Nanobody substitutions against a GIY-YIG domain-containing protein

Target, a GIY-YIG domain-containing protein from Bacillota: MATKAYMYVLSCADGSLYTGYTTDLDKRIKTHNSGKGAKYTRARLPVTLLYYEEFPDKAAAMSAESRFKRRKRQQKLDYISRQDPKKSSS

Starting nanobody, numbered sequentially along the chain: EVQLVESGGGLVQTGGSLRLSCTASGSISSFLSMGWYRQVPGTQYELVAGILSNGYTFYEDSVKGRFTISRDNAKNTLYLQMNSLKPEDTGMYYCAGVSRSEPRISWGQGTQVTVSS

Predicted complex (target, then binder):
């Protein structure tokens, strides 16, 4: 059976966004915050989970990650906000 | 901008419990992510627990099963229930959030938790 995978977005201490993929969100967040995740996030700790999407496999999550990384910052934030049914304005 | 104010810290003995509260001045439903961090001075901030607007929760391994994060949108309050406290839980606890209108992590002032042996 295929293991579920996630495209995820972290918010870094300086307000920058980091996009990645994983099969285990909790473990990946801890890896980033321990300084063992990525050079980008290691320089901008602490980080927190901002958003994730679930996919049926790693390939789909990696494809989503690649497409999301190319968006500009405001486009990323706008996209995330539209996916969140609990936002205050809608 | 929504301001965050923590309360509920204090001195407690090993095995005890505390409930931390974080009150927002505006609507916490505008936060995409909220959470609690802790720090002993001179060390890195440690993410303790977080909660997304869709209800997904995540925890540091050392607190799993002992701490529970929750939020009450009607009261504009984020909670951290801390049970079975240990001396290593001692530190300054910070409420934090990321809103869609303010994408930097917004921090509270912190509340001290001290667990005596």
């Amino acid at each position: 059976m295929a293991t579920k995978a996630y495209m995820y977005v972290l918010s870094c201490a300086d307000g920058s966004l980091y996009t990645g993929y994983t099969t285990d969100l909790d473990k990946r967040i801890k890896t980033h915050n321990s300084g063992k995740g990525a050079k980008y996030t290691r320089a901008r700790l602490p980080v927190t989970l901002l958003y994730y999407e679930e996919f049926p496999d790693k390939a789909a999550a990696m494809s989503a990650e690649s497409r999301f990384k190319r968006r500009k910052r405001q486009q990323k934030l706008d996209y995330i906000s539209r996916q969140d049914p609990k936002k205050s304005s809608s | 901008e929504v301001q965050l104010v923590e309360s509920g810290g204090g001195l407690v003995q090993t095995g005890g419990s505390l409930r931390l509260s974080c009150t927002a001045s505006g609507s916490i439903s505008s936060f995409l992510s909220m959470g609690w961090y802790r720090q002993v001075p001179g060390t890195q901030y440690e993410l303790v627990a977080g909660i997304l607007s869709n209800g997904y929760t995540f925890y540091e391994d050392s607190v799993k099963g002992r701490f529970t994060i929750s939020r009450d949108n009607a009261k504009n309050t984020l909670y951290l229930q801390m049970n079975s406290l240990k001396p290593e839980d001692t530190g300054m606890y910070y409420c934090a959030g990321v809103s869609r209108s303010e994408p930097r992590i917004s921090w509270g002032q912190g509340t001290q938790v001290t667990v005596s042996s």

All structures and changes in binding described here come from prediction, not measurement.

Q: What happens with aspartate in place of Phe58 in the binder's CDR2 and histidine in place of Arg100 in CDR3?

A: Predicted affinity is far lower than for the starting design, our baseline. Phe58 lies against target Ile29 and Leu49, and Arg100 against Ser81, but the mutant has no reliable pose. Aspartate probably suits that hydrophobic patch poorly, though either substitution could be responsible.

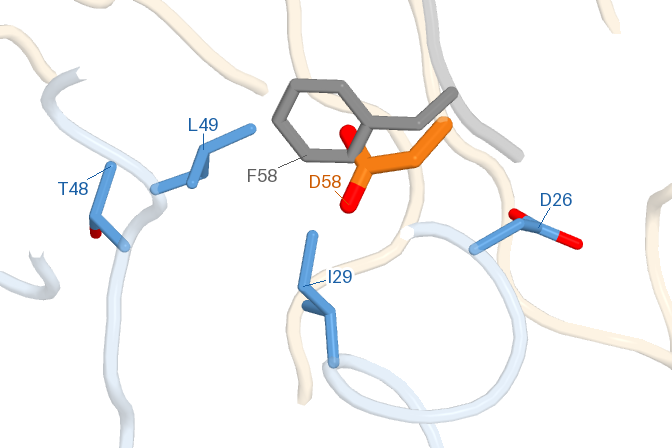
Aspartate replacing Phe58 near target Ile29 and Leu49, with the old side chain gray, the new one orange and target residues blue. The close-ups each come from a single predicted structure, whose polar contacts are dashed; only those that persist from model to model count as bonds in the text.

Q: How does phenylalanine in place of Leu32 in CDR1 fare?

A: The predicted effect is neutral. The ring keeps leucine's contacts with target Leu50 and Ile80 and adds Ser81, which binder Arg100 stops touching. Other CDR3 contacts shift without net benefit, so Leu32 stays.

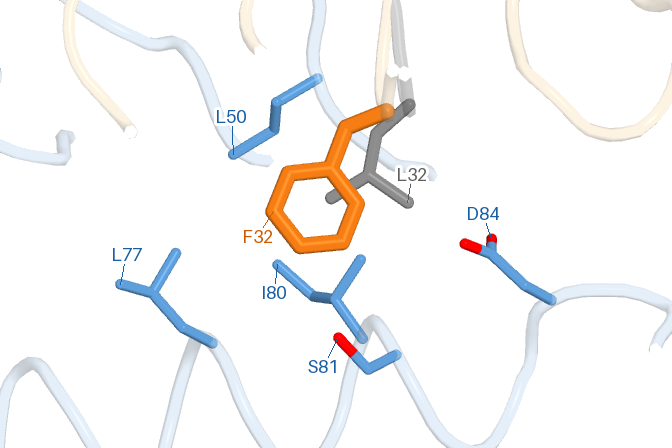
Phenylalanine replacing Leu32, with target Leu50, Ile80 and Ser81.

Q: What about threonine in place of Ser30, also in CDR1?

A: Predicted affinity is essentially unchanged. Neither residue touches the target consistently, which probably explains why the extra methyl group matters little.

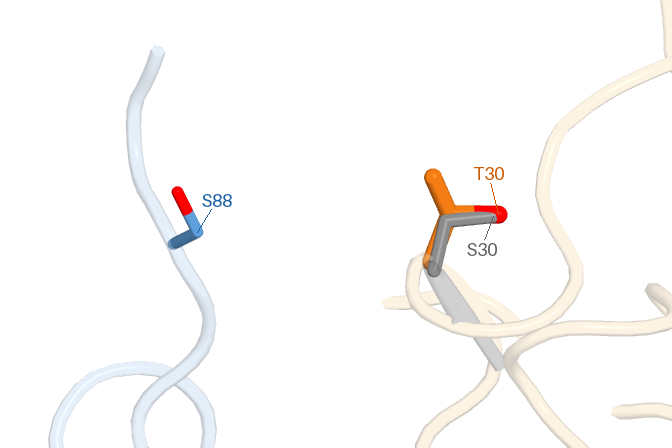
Threonine replacing Ser30, with target Ser88.

Q: What comes of phenylalanine in place of Ser33 in CDR1 and aspartate in place of Leu52 in CDR2?

A: The predicted effect is strongly negative. In the baseline, Ser33 hydrogen-bonds to the backbone of target Leu49 and touches Leu50, while Leu52 rests on both leucines and target Tyr52. The mutant finds no dependable pose. Crowding by the ring, burial of a charge, or both could be the cause.

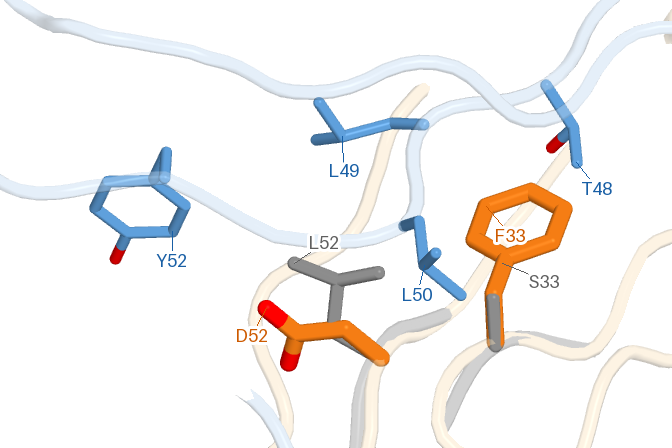
Phenylalanine at 33 and aspartate at 52, laid onto the earlier pose, with target Leu49, Leu50 and Tyr52.

Q: And valine in place of Leu52?

A: Predicted affinity is lower. Valine keeps target Leu49 but loses Leu50 and Tyr52, although binder Asn54 now touches and hydrogen-bonds to that tyrosine. The shorter side chain seems unable to span the patch.

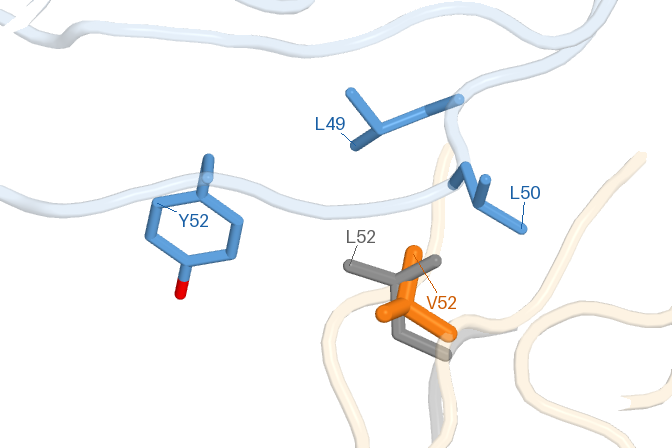
Valine replacing Leu52, with target Leu49, Leu50 and Tyr52.

Q: How do leucine in place of Thr57 in CDR2 and asparagine in place of Val98 in CDR3 perform?

A: Together they give much lower predicted affinity. Thr57 only grazes target Asp26, whereas Val98 sits against Ser11 and Leu50. A polar amide may fit badly beside that leucine, but the mutant's pose is uncertain and neither substitution is tested alone.

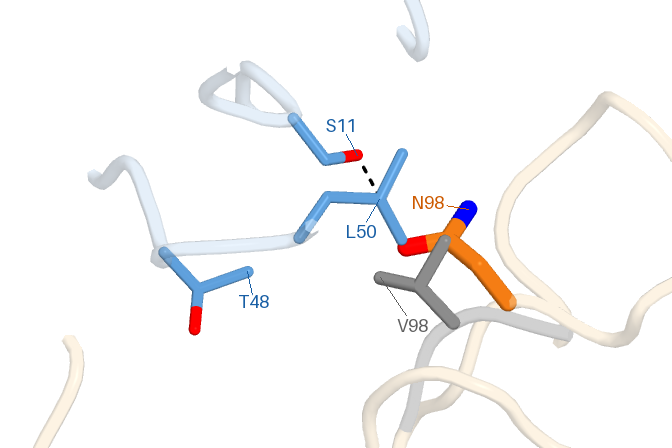
Asparagine replacing Val98, with target Ser11, Thr48 and Leu50.

Q: What follows from arginine in place of Ser53 in CDR2 and proline in place of Arg100?

A: The predicted effect is positive, and this mutant becomes the baseline. Where Ser53 hydrogen-bonds to target Asp84, the longer arginine bonds to the Ser81 backbone and lies against Pro85. Pro100 only brushes Gln74, Leu77 and Arg100's former partner Ser81, but might stiffen CDR3.

Elsewhere, binder Leu47 meets target Thr48, binder Asn54 bonds to target Tyr52, and binder Trp107 leaves target Pro46. The credit cannot be divided between the two substitutions.

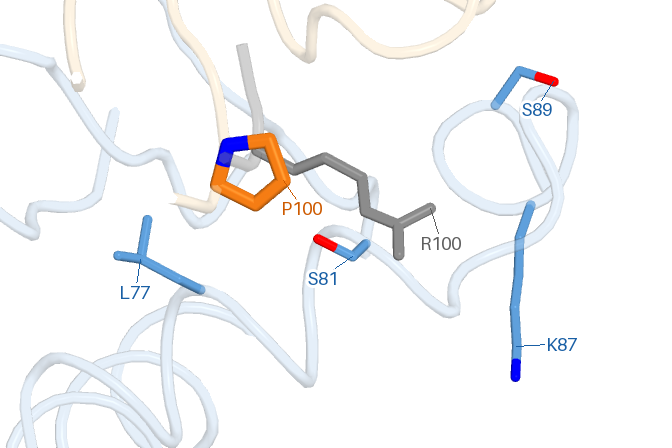
Proline replacing Arg100, with target Leu77 and Ser81.

Q: What does arginine in place of Ile105 in CDR3 do?

A: Predicted affinity is higher, so Arg105 joins Arg53 and Pro100 in the baseline. Isoleucine scarcely reaches target Cys12, Ala13 and Gly15, while arginine hydrogen-bonds to the backbone of Ser11, Cys12 and Pro46. Its length and multiple donors probably let it engage several carbonyl oxygens at once.

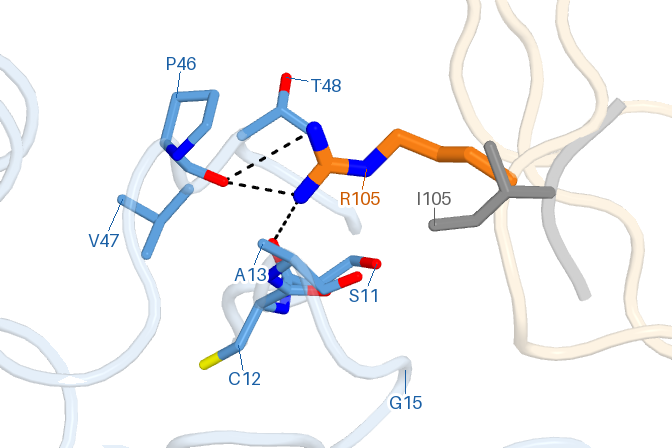
Arginine replacing Ile105, with target Ser11, Cys12 and Pro46.

Q: How about phenylalanine in place of Arg105?

A: Here the predicted effect is negative. The ring lies against target Ser11, Cys12 and Thr48 but cannot make arginine's hydrogen bonds, and binder Leu47 loses Thr48. Bulk alone appears insufficient.

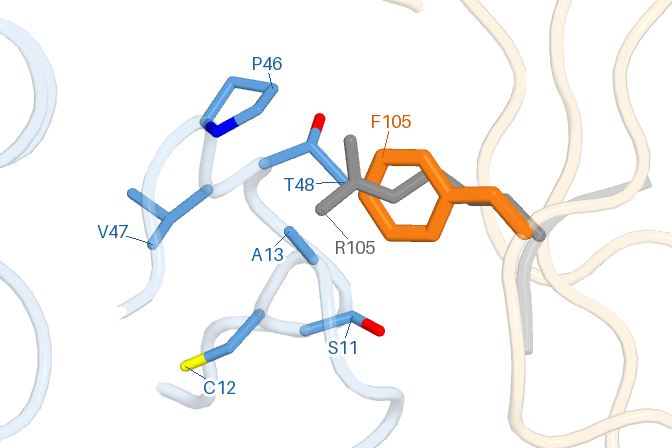
Phenylalanine replacing Arg105, with target Ser11, Cys12 and Thr48.

Q: What happens with histidine in place of Leu52?

A: The mutant has far lower predicted affinity. Histidine trades leucine's three hydrophobic contacts for a hydrogen bond to the backbone of target Leu50. Binder Leu32, Ser33 and Leu47 also lose contacts, while Tyr56, Phe58 and Pro100 gain some, suggesting that the polar ring shifts the interface.

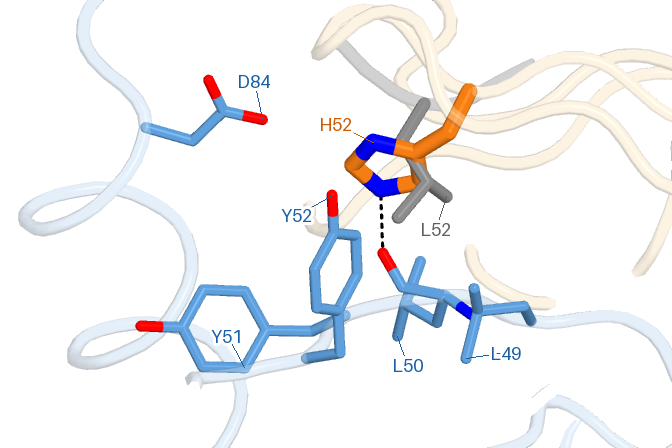
Histidine replacing Leu52, with target Leu49, Leu50 and Tyr52.

Q: Does glutamine in place of Pro103 in CDR3 make a difference?

A: The predicted effect is negligible, and Pro103 stays. In this baseline proline only skims target Gly15 and Arg73, whereas glutamine hydrogen-bonds to Arg73 through both backbone and side chain. The contacts do not explain why this brings no gain.

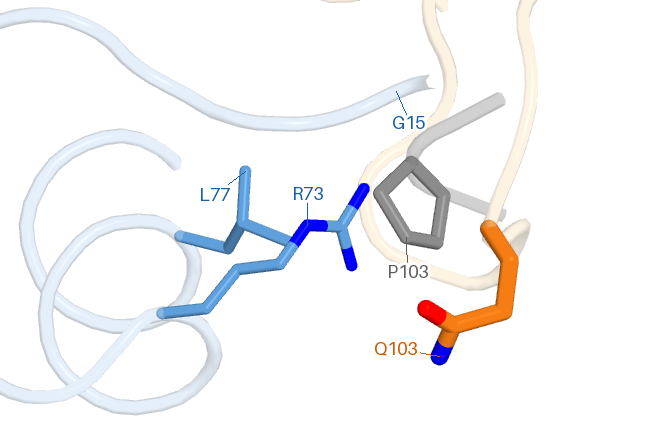
Glutamine replacing Pro103, with target Gly15 and Arg73.

Q: What results from glycine in place of Arg53 and tyrosine in place of Arg105?

A: Predicted affinity ends up lower. Glycine gives up the bond to target Ser81 and has only faint contact with Asp84, Pro85 and Lys86. Tyrosine bonds to Ser11 and the Cys12 backbone, but not to Pro46. Either loss could contribute.

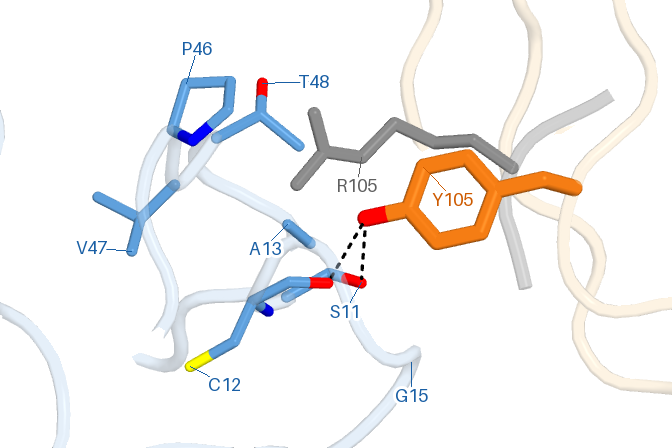
Tyrosine replacing Arg105, with target Ser11, Cys12 and Pro46.

Q: What about aspartate in place of Ser33 and asparagine in place of Tyr56 in CDR2?

A: The pair has a large negative predicted effect. Tyr56 covers target Leu25, Leu49 and Tyr52 and hydrogen-bonds to Asp26, while Ser33 bonds to the Leu49 backbone. No trustworthy pose emerges for the mutant. Losing the ring and putting a charge beside target Leu50 are both plausible causes.

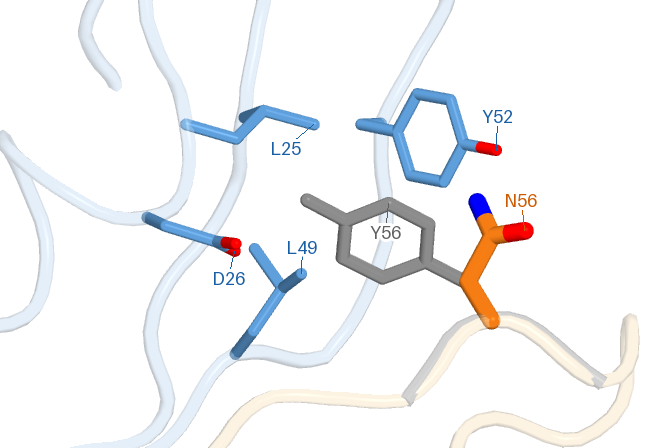
Asparagine replacing Tyr56, laid onto the earlier pose, with target Leu25, Asp26, Leu49 and Tyr52.

Q: How do leucine in place of Pro103 and glutamine in place of Arg105 fare?

A: Predicted affinity is lower. The Leu103 backbone gains a hydrogen bond to target Arg73, and that of binder Pro100 gains one to target Gln74. Gln105, however, loses arginine's bonds and merely brushes Ser11 and Thr48. That loss is the likelier cause, though this mutant does not isolate it.

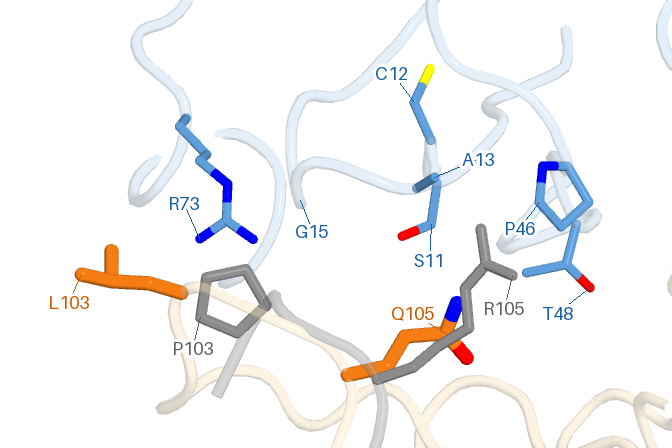
Leucine at 103 and glutamine at 105, with target Ser11, Cys12, Pro46 and Arg73.

Q: What does glutamate in place of Leu52 do?

A: Its predicted effect is sharply negative. Glutamate touches target Tyr52 but loses Leu49 and Leu50, and binder Asn54 no longer bonds to the tyrosine. A carboxylate is probably costly to bury on this hydrophobic surface.

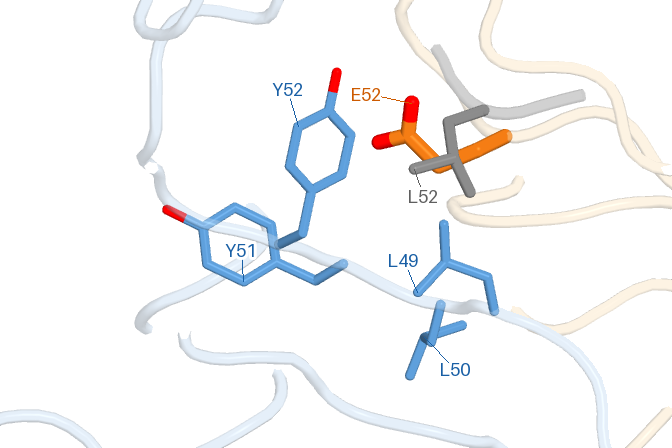
Glutamate replacing Leu52, with target Leu49, Leu50 and Tyr52.

Q: And glutamate in place of Tyr56?

A: Predicted affinity is much lower. Of tyrosine's partners, only target Tyr52 remains. Binder Asn54 and Arg105 each lose a hydrogen bond, and Phe58 leaves target Ile29. The missing ring probably matters, and target Asp26 may repel the new charge.

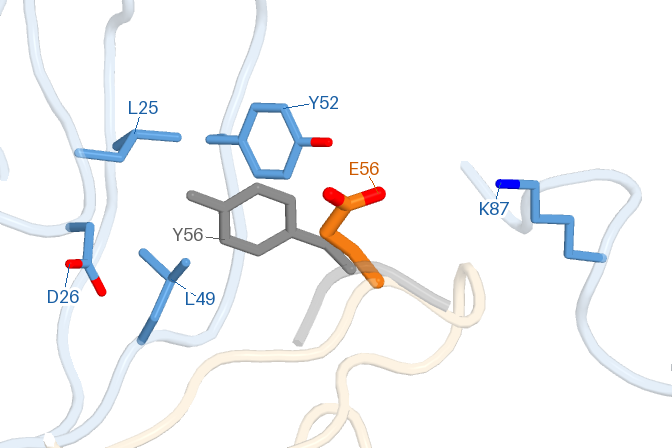
Glutamate replacing Tyr56, with target Leu25, Asp26, Leu49 and Tyr52.

The best design overall carries Arg53, Pro100 and Arg105, with a confidently modelled interface and far higher predicted affinity than the start.

Its sequence: EVQLVESGGGLVQTGGSLRLSCTASGSISSFLSMGWYRQVPGTQYELVAGILRNGYTFYEDSVKGRFTISRDNAKNTLYLQMNSLKPEDTGMYYCAGVSPSEPRRSWGQGTQVTVSS

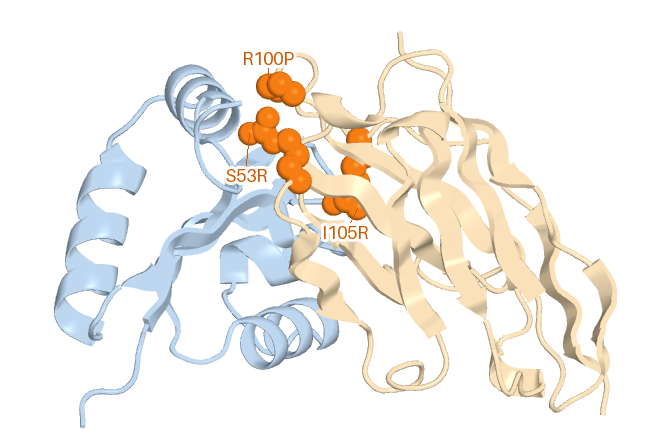
The final complex, with the target pale blue, the binder pale orange and the changed side chains as orange spheres.

Q: What does this target want from a binder?

A: The predictions favor hydrophobic cover for target Leu49, Leu50 and Tyr52, especially from binder Leu52 and Tyr56, whose hydroxyl also reaches target Asp26. Binder Phe58, Val98 and the small, hydrogen-bonding Ser33 support this patch, though they are changed only in pairs. Position 32 accepts leucine or phenylalanine.

Around this core, the predictions favor Arg105 for bonding to the target backbone, and Arg53 together with Pro100. In the framework, left unvaried, Asp61 and Lys64 form salt bridges with target Lys30 and Asp26, while Tyr37 and Tyr45 rest on target Pro46.

The predictions argue against shorter, polar or acidic side chains at binder position 52, acid at 56, and giving up arginine at 105. Extra contacts alone, as at 32 and 103, do not ensure higher predicted affinity.